Designing an antibody against PTS galactitol transporter subunit IIB

The target, from Chloroflexota: MYKVKIIVVCGSGVAMAMHAAFKLREALEKEKLYVHIDGTGNNELASRIGSYDMVVSNAQVTVKTDKPVFSAIPLITGVGEKELLAQIVAKVKEIQEAKNGAK

The starting antibody Fv: VH: EVQLVESGGGLVKPGGSLKLSCAASGFTFSGFDMSWVRQSPEKRLEWVATILGTGGNTYYPDSVKGRFTISRDNAKNTLYLQMSSLRSDDTAIYYCTRELNLFPEDHYWGQGTILTVSS VL: DIVVTQSPKFMSTSAGDRVSITCKARQDLKEEMNWYQQKPGQSPKLLIYRASNRATGVPDRFTGSGSGTDFTLTISSVQSEDVADYFCQQDDWADTTFGAGTKLELK

The predicted pose of the binder on its target:
Amino acid sequence: MYKVKIIVVCGSGVAMAMHAAFKLREALEKEKLYVHIDGTGNNELASRIGSYDMVVSNAQVTVKTDKPVFSAIPLITGVGEKELLAQIVAKVKEIQEAKNGAK
Amino acid sequence: EVQLVESGGGLVKPGGSLKLSCAASGFTFSGFDMSWVRQSPEKRLEWVATILGTGGNTYYPDSVKGRFTISRDNAKNTLYLQMSSLRSDDTAIYYCTRELNLFPEDHYWGQGTILTVSS
Amino acid sequence: DIVVTQSPKFMSTSAGDRVSITCKARQDLKEEMNWYQQKPGQSPKLLIYRASNRATGVPDRFTGSGSGTDFTLTISSVQSEDVADYFCQQDDWADTTFGAGTKLELK
Repeated sequence: MYKVKIIVVCGSGVAMAMHAAFKLREALEKEKLYVHIDGTGNNELASRIGSYDMVVSNAQVTVKTDKPVFSAIPLITGVGEKELLAQIVAKVKEIQEAKNGAK
Repeated sequence: EVQLVESGGGLVKPGGSLKLSCAASGFTFSGFDMSWVRQSPEKRLEWVATILGTGGNTYYPDSVKGRFTISRDNAKNTLYLQMSSLRSDDTAIYYCTRELNLFPEDHYWGQGTILTVSS
Repeated sequence: DIVVTQSPKFMSTSAGDRVSITCKARQDLKEEMNWYQQKPGQSPKLLIYRASNRATGVPDRFTGSGSGTDFTLTISSVQSEDVADYFCQQDDWADTTFGAGTKLELK
């Protein structure tokens, strides 16, 4: 089973990225999804993005990518969190199904 | 200081059962996925089971699926491996491992406990 | 099963030598390769994670490199305390797999 790789980016550093990442992990575990989640600062994303399947960020992502990008702001504020998590869960399932099927 | 201490290994006949335990300390146990990895007498390493931090989700390779059950008690900071229908090729050192958190440098292994399956 | 082929199986070298151990996969693992050191009578200890990052306390003579299908662990100047078995591990998939190991000895 493929582990979907998510990178959480926070413009103000690793601590806020960690908070958003913990909320995301909890929601994905409730959906019985086994994923890999890392946190990083915005300045490091360009060098790290190649190892990940999607980005969740509270800062503007300036790296050109065809990978899914979601706002982390609803995870931080709680406003719109449920809708965001539903979108992320759906995308994780889509990526995992495509990866497992291609193997 | 992170510590993982396995126990419950021993000598068992083929077809027998045994339950391993792993006592965890020095970290928030419920925040980490946990695994069992075994090492054969030939020193081959094989992943055996994973349980997610909530304890609701478990994963196994085909070699042990249906025979082994991983579980955890987050209140007791303890990981378990219930093994049944044991075979001679299950003979190994069994390690408790803490899976990677958000910072992979946190990957830890216990000292191991020895299971011998012999007739 | 994700097969990871590790070579060499055995390596006998002199102190101060540079040595390299390789792991190869049949499919793109990105950077999802870890390296472990196992000294006699001890459990495995993480050396390198995500292909190239040294774990805490690992000397800088240990270097991980590669991505995709080909991964290398290099010891730039072997010390006597480096006598051990070395293993790679892919964890790109939940069914994580290990290389068969490399035994490093000193002459």

HC and LC mark the antibody's heavy and light chains, each numbered sequentially, and residues without either label belong to the target. All structures and outcomes here come from a prediction model, so real binding may differ.

At the start, LC CDR-L3 lies along the target's first residues, Met1 to Lys5, while LC CDR-L1 and CDR-L2 reach Ser51, His36 and Asp38. HC CDR-H2 covers Glu29, Lys32 and Tyr34, and HC CDR-H3 meets a nonpolar patch around Met18, Ala21 and Ile37. This design is the current lead until a step improves on it.

1. What does HC D33P + LC R50V do? Prediction: computed affinity stays about level, and neither mutation is kept. HC Asp33 forms a salt bridge with Arg25, and LC Arg50 forms one with Asp38, whereas proline and valine only graze the target. Each original also sits near a like charge, Glu29 and Arg48 respectively, so relieved repulsion may offset the lost bridges.

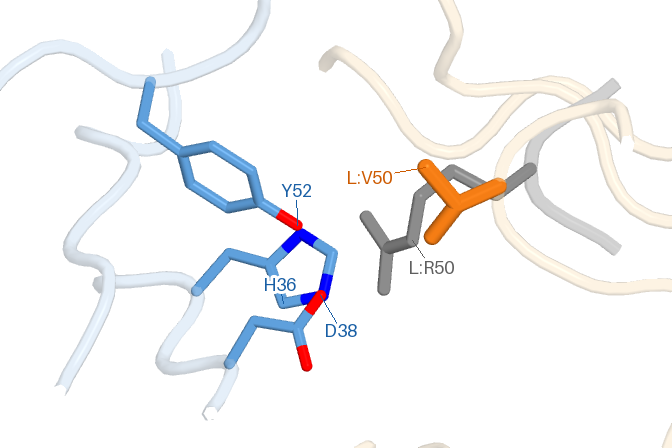
LC R50V beside target His36, Asp38 and Tyr52, with the old side chain gray, the new one orange and the target's residues blue. Dashes in these pictures mark polar contacts in a single prediction; the text follows the consensus of the predictions, so the two can differ.

2. How does LC K30L + D92K fare? Prediction: the calculation shows no real preference, so the current lead stands. Leucine gives up LC Lys30's hydrogen bond to Tyr2 but removes a positive charge near Lys5 and Lys99. LC Lys92 brings a positive charge back and loses the aspartate's salt bridge with Lys5. The effects may cancel.

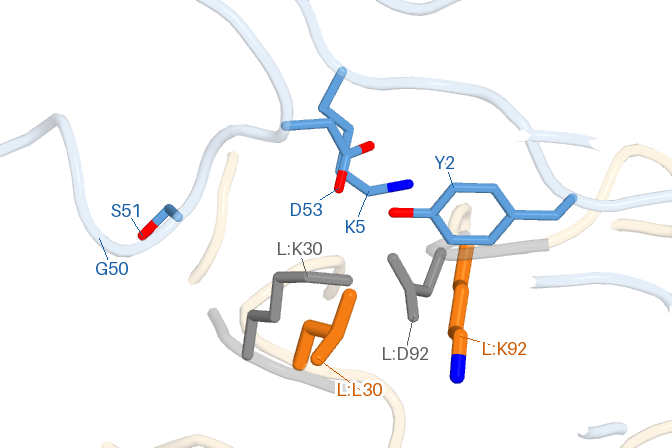
LC K30L + D92K near target Tyr2, Lys5 and Ser51.

3. What follows from HC N57W + LC D95L? Prediction: the pair is strongly disfavored by the calculation and is dropped. HC Asn57 hydrogen-bonds to the backbone of Glu29, and LC Asp95 to that of Met1. With larger, more hydrophobic replacements, the model cannot place the antibody reliably. Either mutation could be responsible.

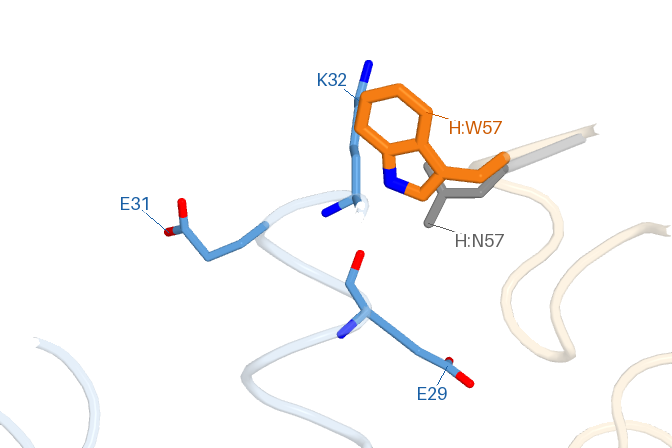
HC N57W, overlaid on the earlier design's pose, near target Glu29, Glu31 and Lys32.

4. What about LC K30N? Prediction: predicted affinity rises, and this becomes the current lead. Asparagine only brushes Tyr2, where lysine made a hydrogen bond, but it carries no charge to oppose Lys5 and Lys99. That relief is a plausible cause, and unlike step 2, no lysine is added nearby. The HC also gains hydrogen bonds to Arg25 and Glu29.

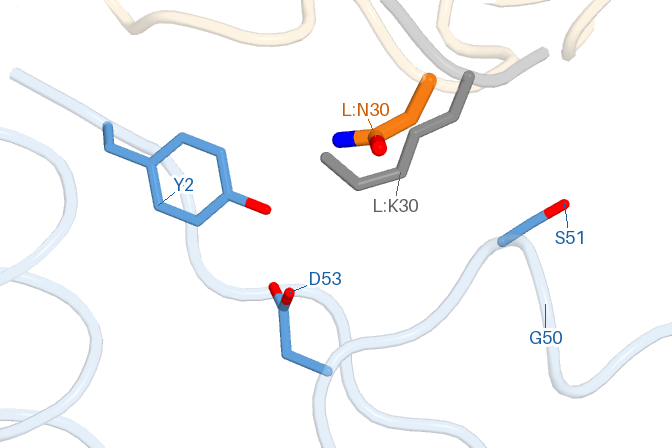
LC K30N near target Tyr2, Gly50 and Ser51.

5. Does HC F32Q + F103K change anything? Prediction: hardly anything in computed affinity, and the pair is set aside. HC Phe32 makes only a glancing contact with Arg25, while HC Phe103 rests against Ala17, Met18 and Gly39. Neither replacement holds a steady contact, suggesting that these rings contribute little at this stage.

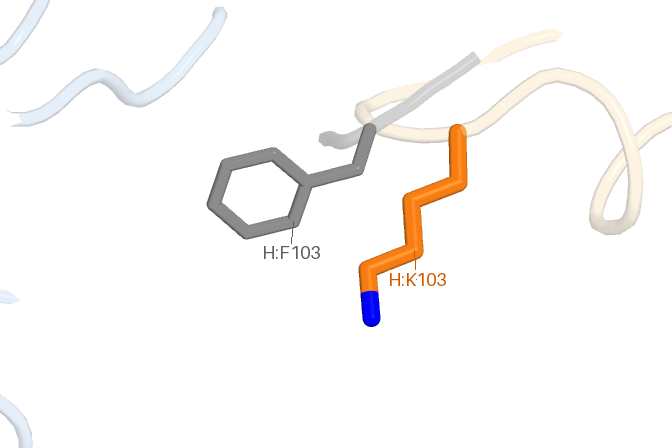
HC F103K, with the old binder overlaid on the new pose and no target residue near enough to draw.

6. How is LC R50Y received? Prediction: predicted affinity falls sharply, and the arginine stays. In the current lead, LC Arg50 pairs with Asp38 and hydrogen-bonds to Tyr52. With tyrosine, no dependable complex emerges. Because valine was tolerated in step 1, albeit in a pair, a poorly fitting rigid ring seems a likelier cause than lost charge alone.

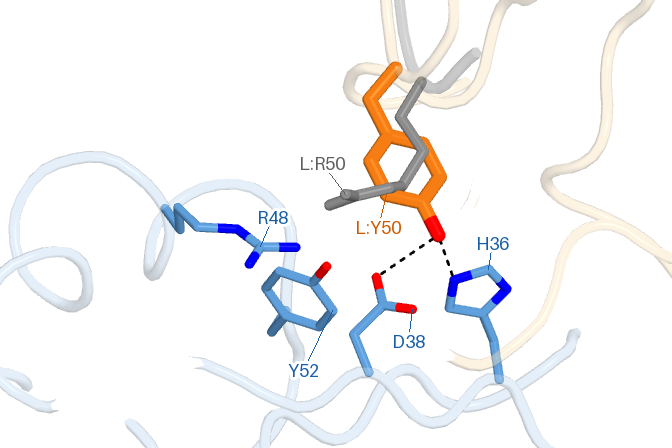
LC R50Y among target His36, Asp38, Arg48 and Tyr52.

7. What happens with HC F103W? Prediction: the calculation rates it about even, and phenylalanine remains. Tryptophan lies against the same Ala17, Met18 and Gly39, so the larger ring apparently fits without finding more to grip.

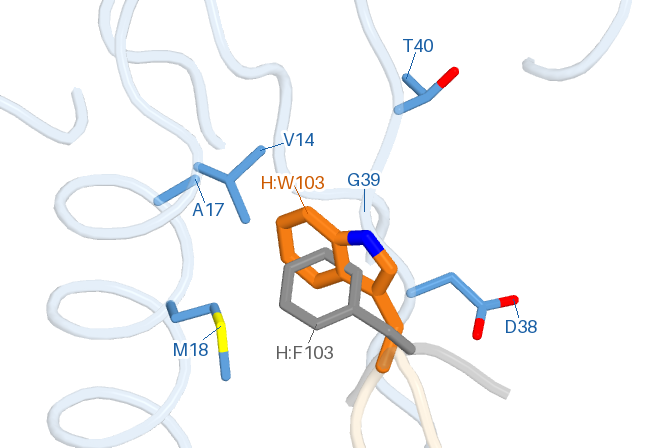
HC F103W beside target Ala17, Met18 and Gly39.

8. Where does LC E31R lead? Prediction: expected affinity is essentially unchanged, and the mutation is not kept. LC Glu31 hydrogen-bonds to Ser51, which arginine scarcely reaches. Neighboring LC Asn30 picks up a bond to the Ser51 backbone, perhaps compensating.

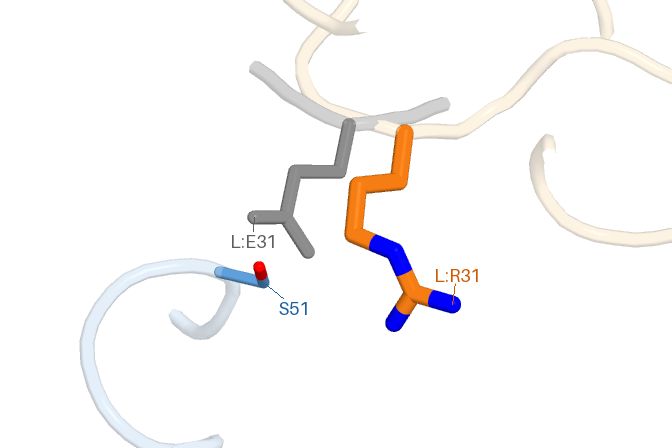
LC E31R beside target Ser51.

9. What is the effect of HC T50V? Prediction: neither version is clearly favored, so threonine stays. Both side chains sit against Tyr34. Valine swaps a hydroxyl for a methyl of similar size, which suggests that shape matters more here than polarity.

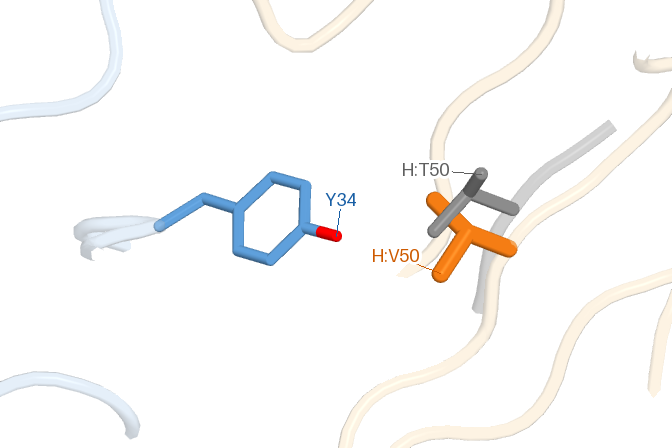
HC T50V beside target Tyr34.

10. How does LC E31S compare? Prediction: it is favored by the calculation and joins the current lead. Serine preserves the hydrogen bond to Ser51 with a shorter side chain. Meanwhile, LC Arg50 engages His36, and HC Phe32 meets Phe22. A compact polar residue may let the surfaces settle together better.

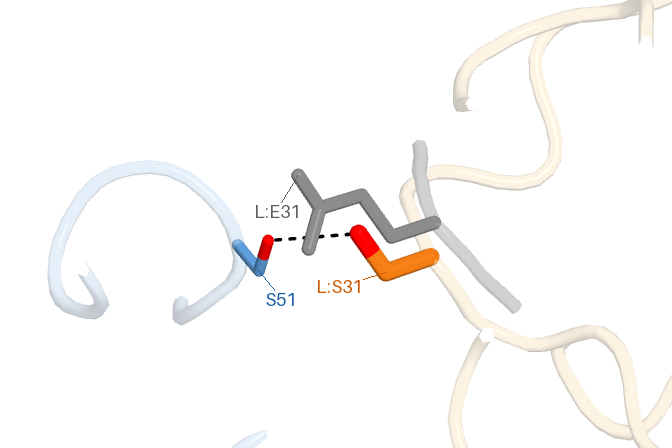
LC E31S beside target Ser51.

11. What comes of HC G55T + E105P? Prediction: predicted affinity falls, and both are discarded. HC Thr55 presses against Glu29, which glycine hardly reached, while HC position 105 has no steady contact either way. Contacts appear at Lys32, Ser51 and Lys103, but the HC loses others with Phe22, Arg25 and Tyr34. Both mutations restrict backbone freedom, so either might distort its loop.

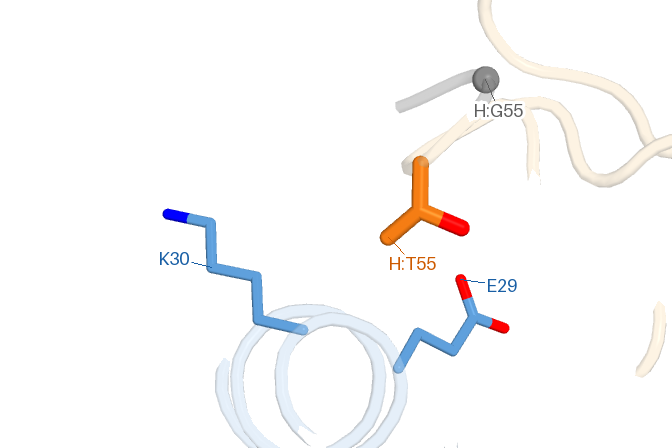
HC G55T near target Glu29 and Lys30.

12. What does the model make of HC T50F + F103M? Prediction: a large drop in computed affinity leaves the current lead in place. The original residues contact Tyr34 and the Met18 patch respectively, but the variant has no trustworthy binding pose. HC position 103 has accepted lysine and tryptophan, so crowding by HC Phe50 is the stronger suspect, though it is not tested alone.

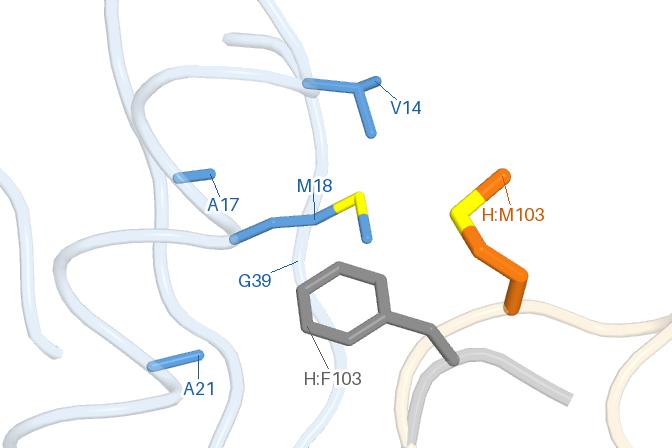
HC F103M near target Ala17, Met18, Ala21 and Gly39.

13. What does HC L52T bring? Prediction: the calculation disfavors it, and leucine is retained. HC Leu52 spans Glu29 and Tyr34. Threonine gains a hydrogen bond to Glu29 but no longer reaches Tyr34, and the new bond seemingly cannot repay the lost hydrophobic contact.

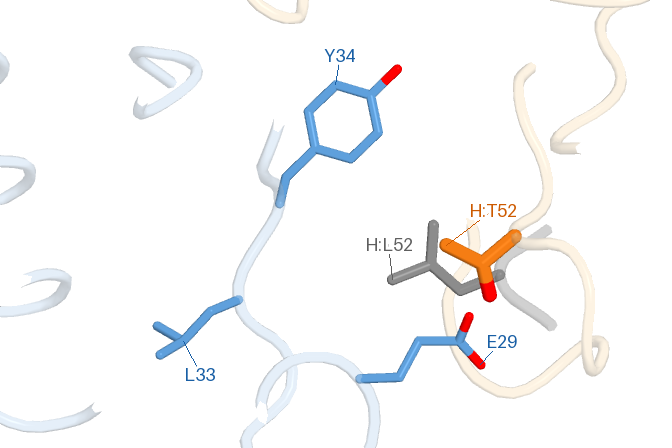
HC L52T near target Glu29, Leu33 and Tyr34.

14. How does HC L102F + LC D92L turn out? Prediction: predicted affinity rises, and both enter the current lead. HC Leu102 touches Phe22 and Ile37, and phenylalanine extends this to Met18, Ala21 and Asp38. LC Leu92 trades the salt bridge with Lys5 for packing against it, keeping the backbone bond to Lys3. Broader nonpolar contact may explain the gain, but the two contributions cannot be separated.

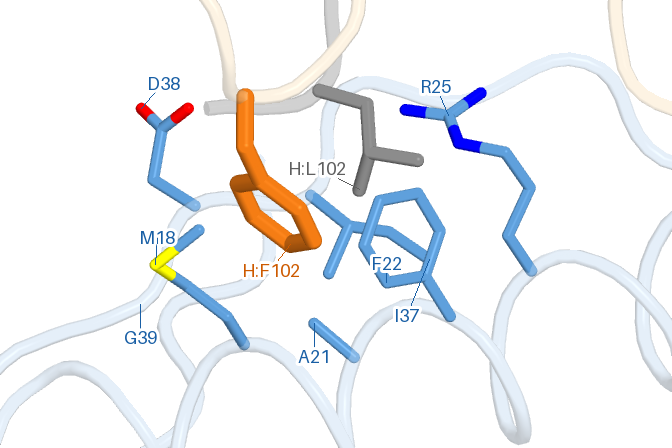
HC L102F among target Met18, Ala21, Phe22, Ile37 and Asp38.

15. What results from HC D33E + LC S31D? Prediction: the pair is favored by the calculation and is carried forward. HC Asp33 sits close to the like-charged Glu29, whereas the longer glutamate hydrogen-bonds to Tyr34 and packs against it. LC Ser31 by now hydrogen-bonds to Lys5, and aspartate turns this into a salt bridge. HC Phe102 also gains a backbone bond to Gly39. Either mutation, or both, may account for the improvement.

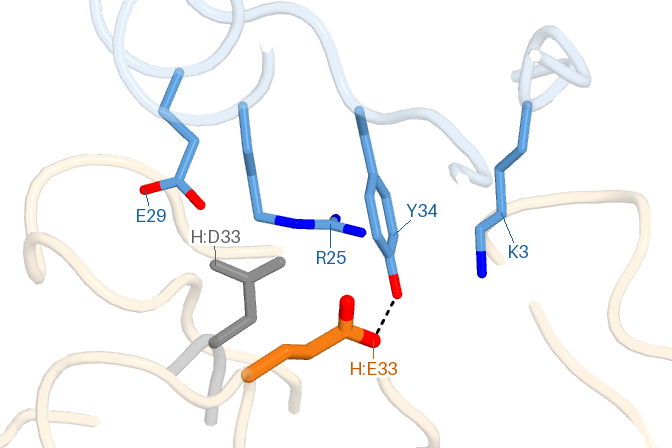
HC D33E near target Arg25, Glu29 and Tyr34.

The best design overall comes from step 15. It carries HC D33E + L102F and LC K30N + E31D + D92L relative to the start, with a confidently modelled interface and much higher predicted affinity.

Its sequence: VH: EVQLVESGGGLVKPGGSLKLSCAASGFTFSGFEMSWVRQSPEKRLEWVATILGTGGNTYYPDSVKGRFTISRDNAKNTLYLQMSSLRSDDTAIYYCTRELNFFPEDHYWGQGTILTVSS VL: DIVVTQSPKFMSTSAGDRVSITCKARQDLNDEMNWYQQKPGQSPKLLIYRASNRATGVPDRFTGSGSGTDFTLTISSVQSEDVADYFCQQDLWADTTFGAGTKLELK

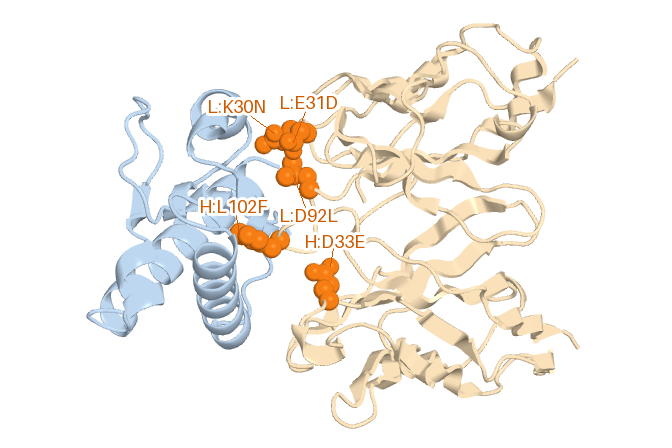
The whole final complex, with the target pale blue, the binder pale orange and side chains that differ from the start as orange spheres.

For this target, the predictions favor a hydrophobic anchor with well-matched polar contacts around it. HC Phe102 fills the patch formed by Met18, Ala21, Ile37 and their neighbors, while HC position 103 is more forgiving. Tyr34 is best served by leucine at HC 52 and a small branched residue at HC 50, with HC Glu33 adding a hydrogen bond. Near Lys5, the favored combination is neutral LC Asn30, short acidic LC Asp31 and nonpolar LC Leu92. LC Arg50 pairs with Asp38, and LC CDR-L3 holds Met1 and Lys3 through backbone bonds.

The calculations argue against lysine at LC 30, tyrosine at LC 50 and threonine at HC 52. On the weaker evidence of paired mutations, they also discourage bulky residues at HC 50, HC 57 and LC 95, and stiffening the loops at HC 55 and HC 105.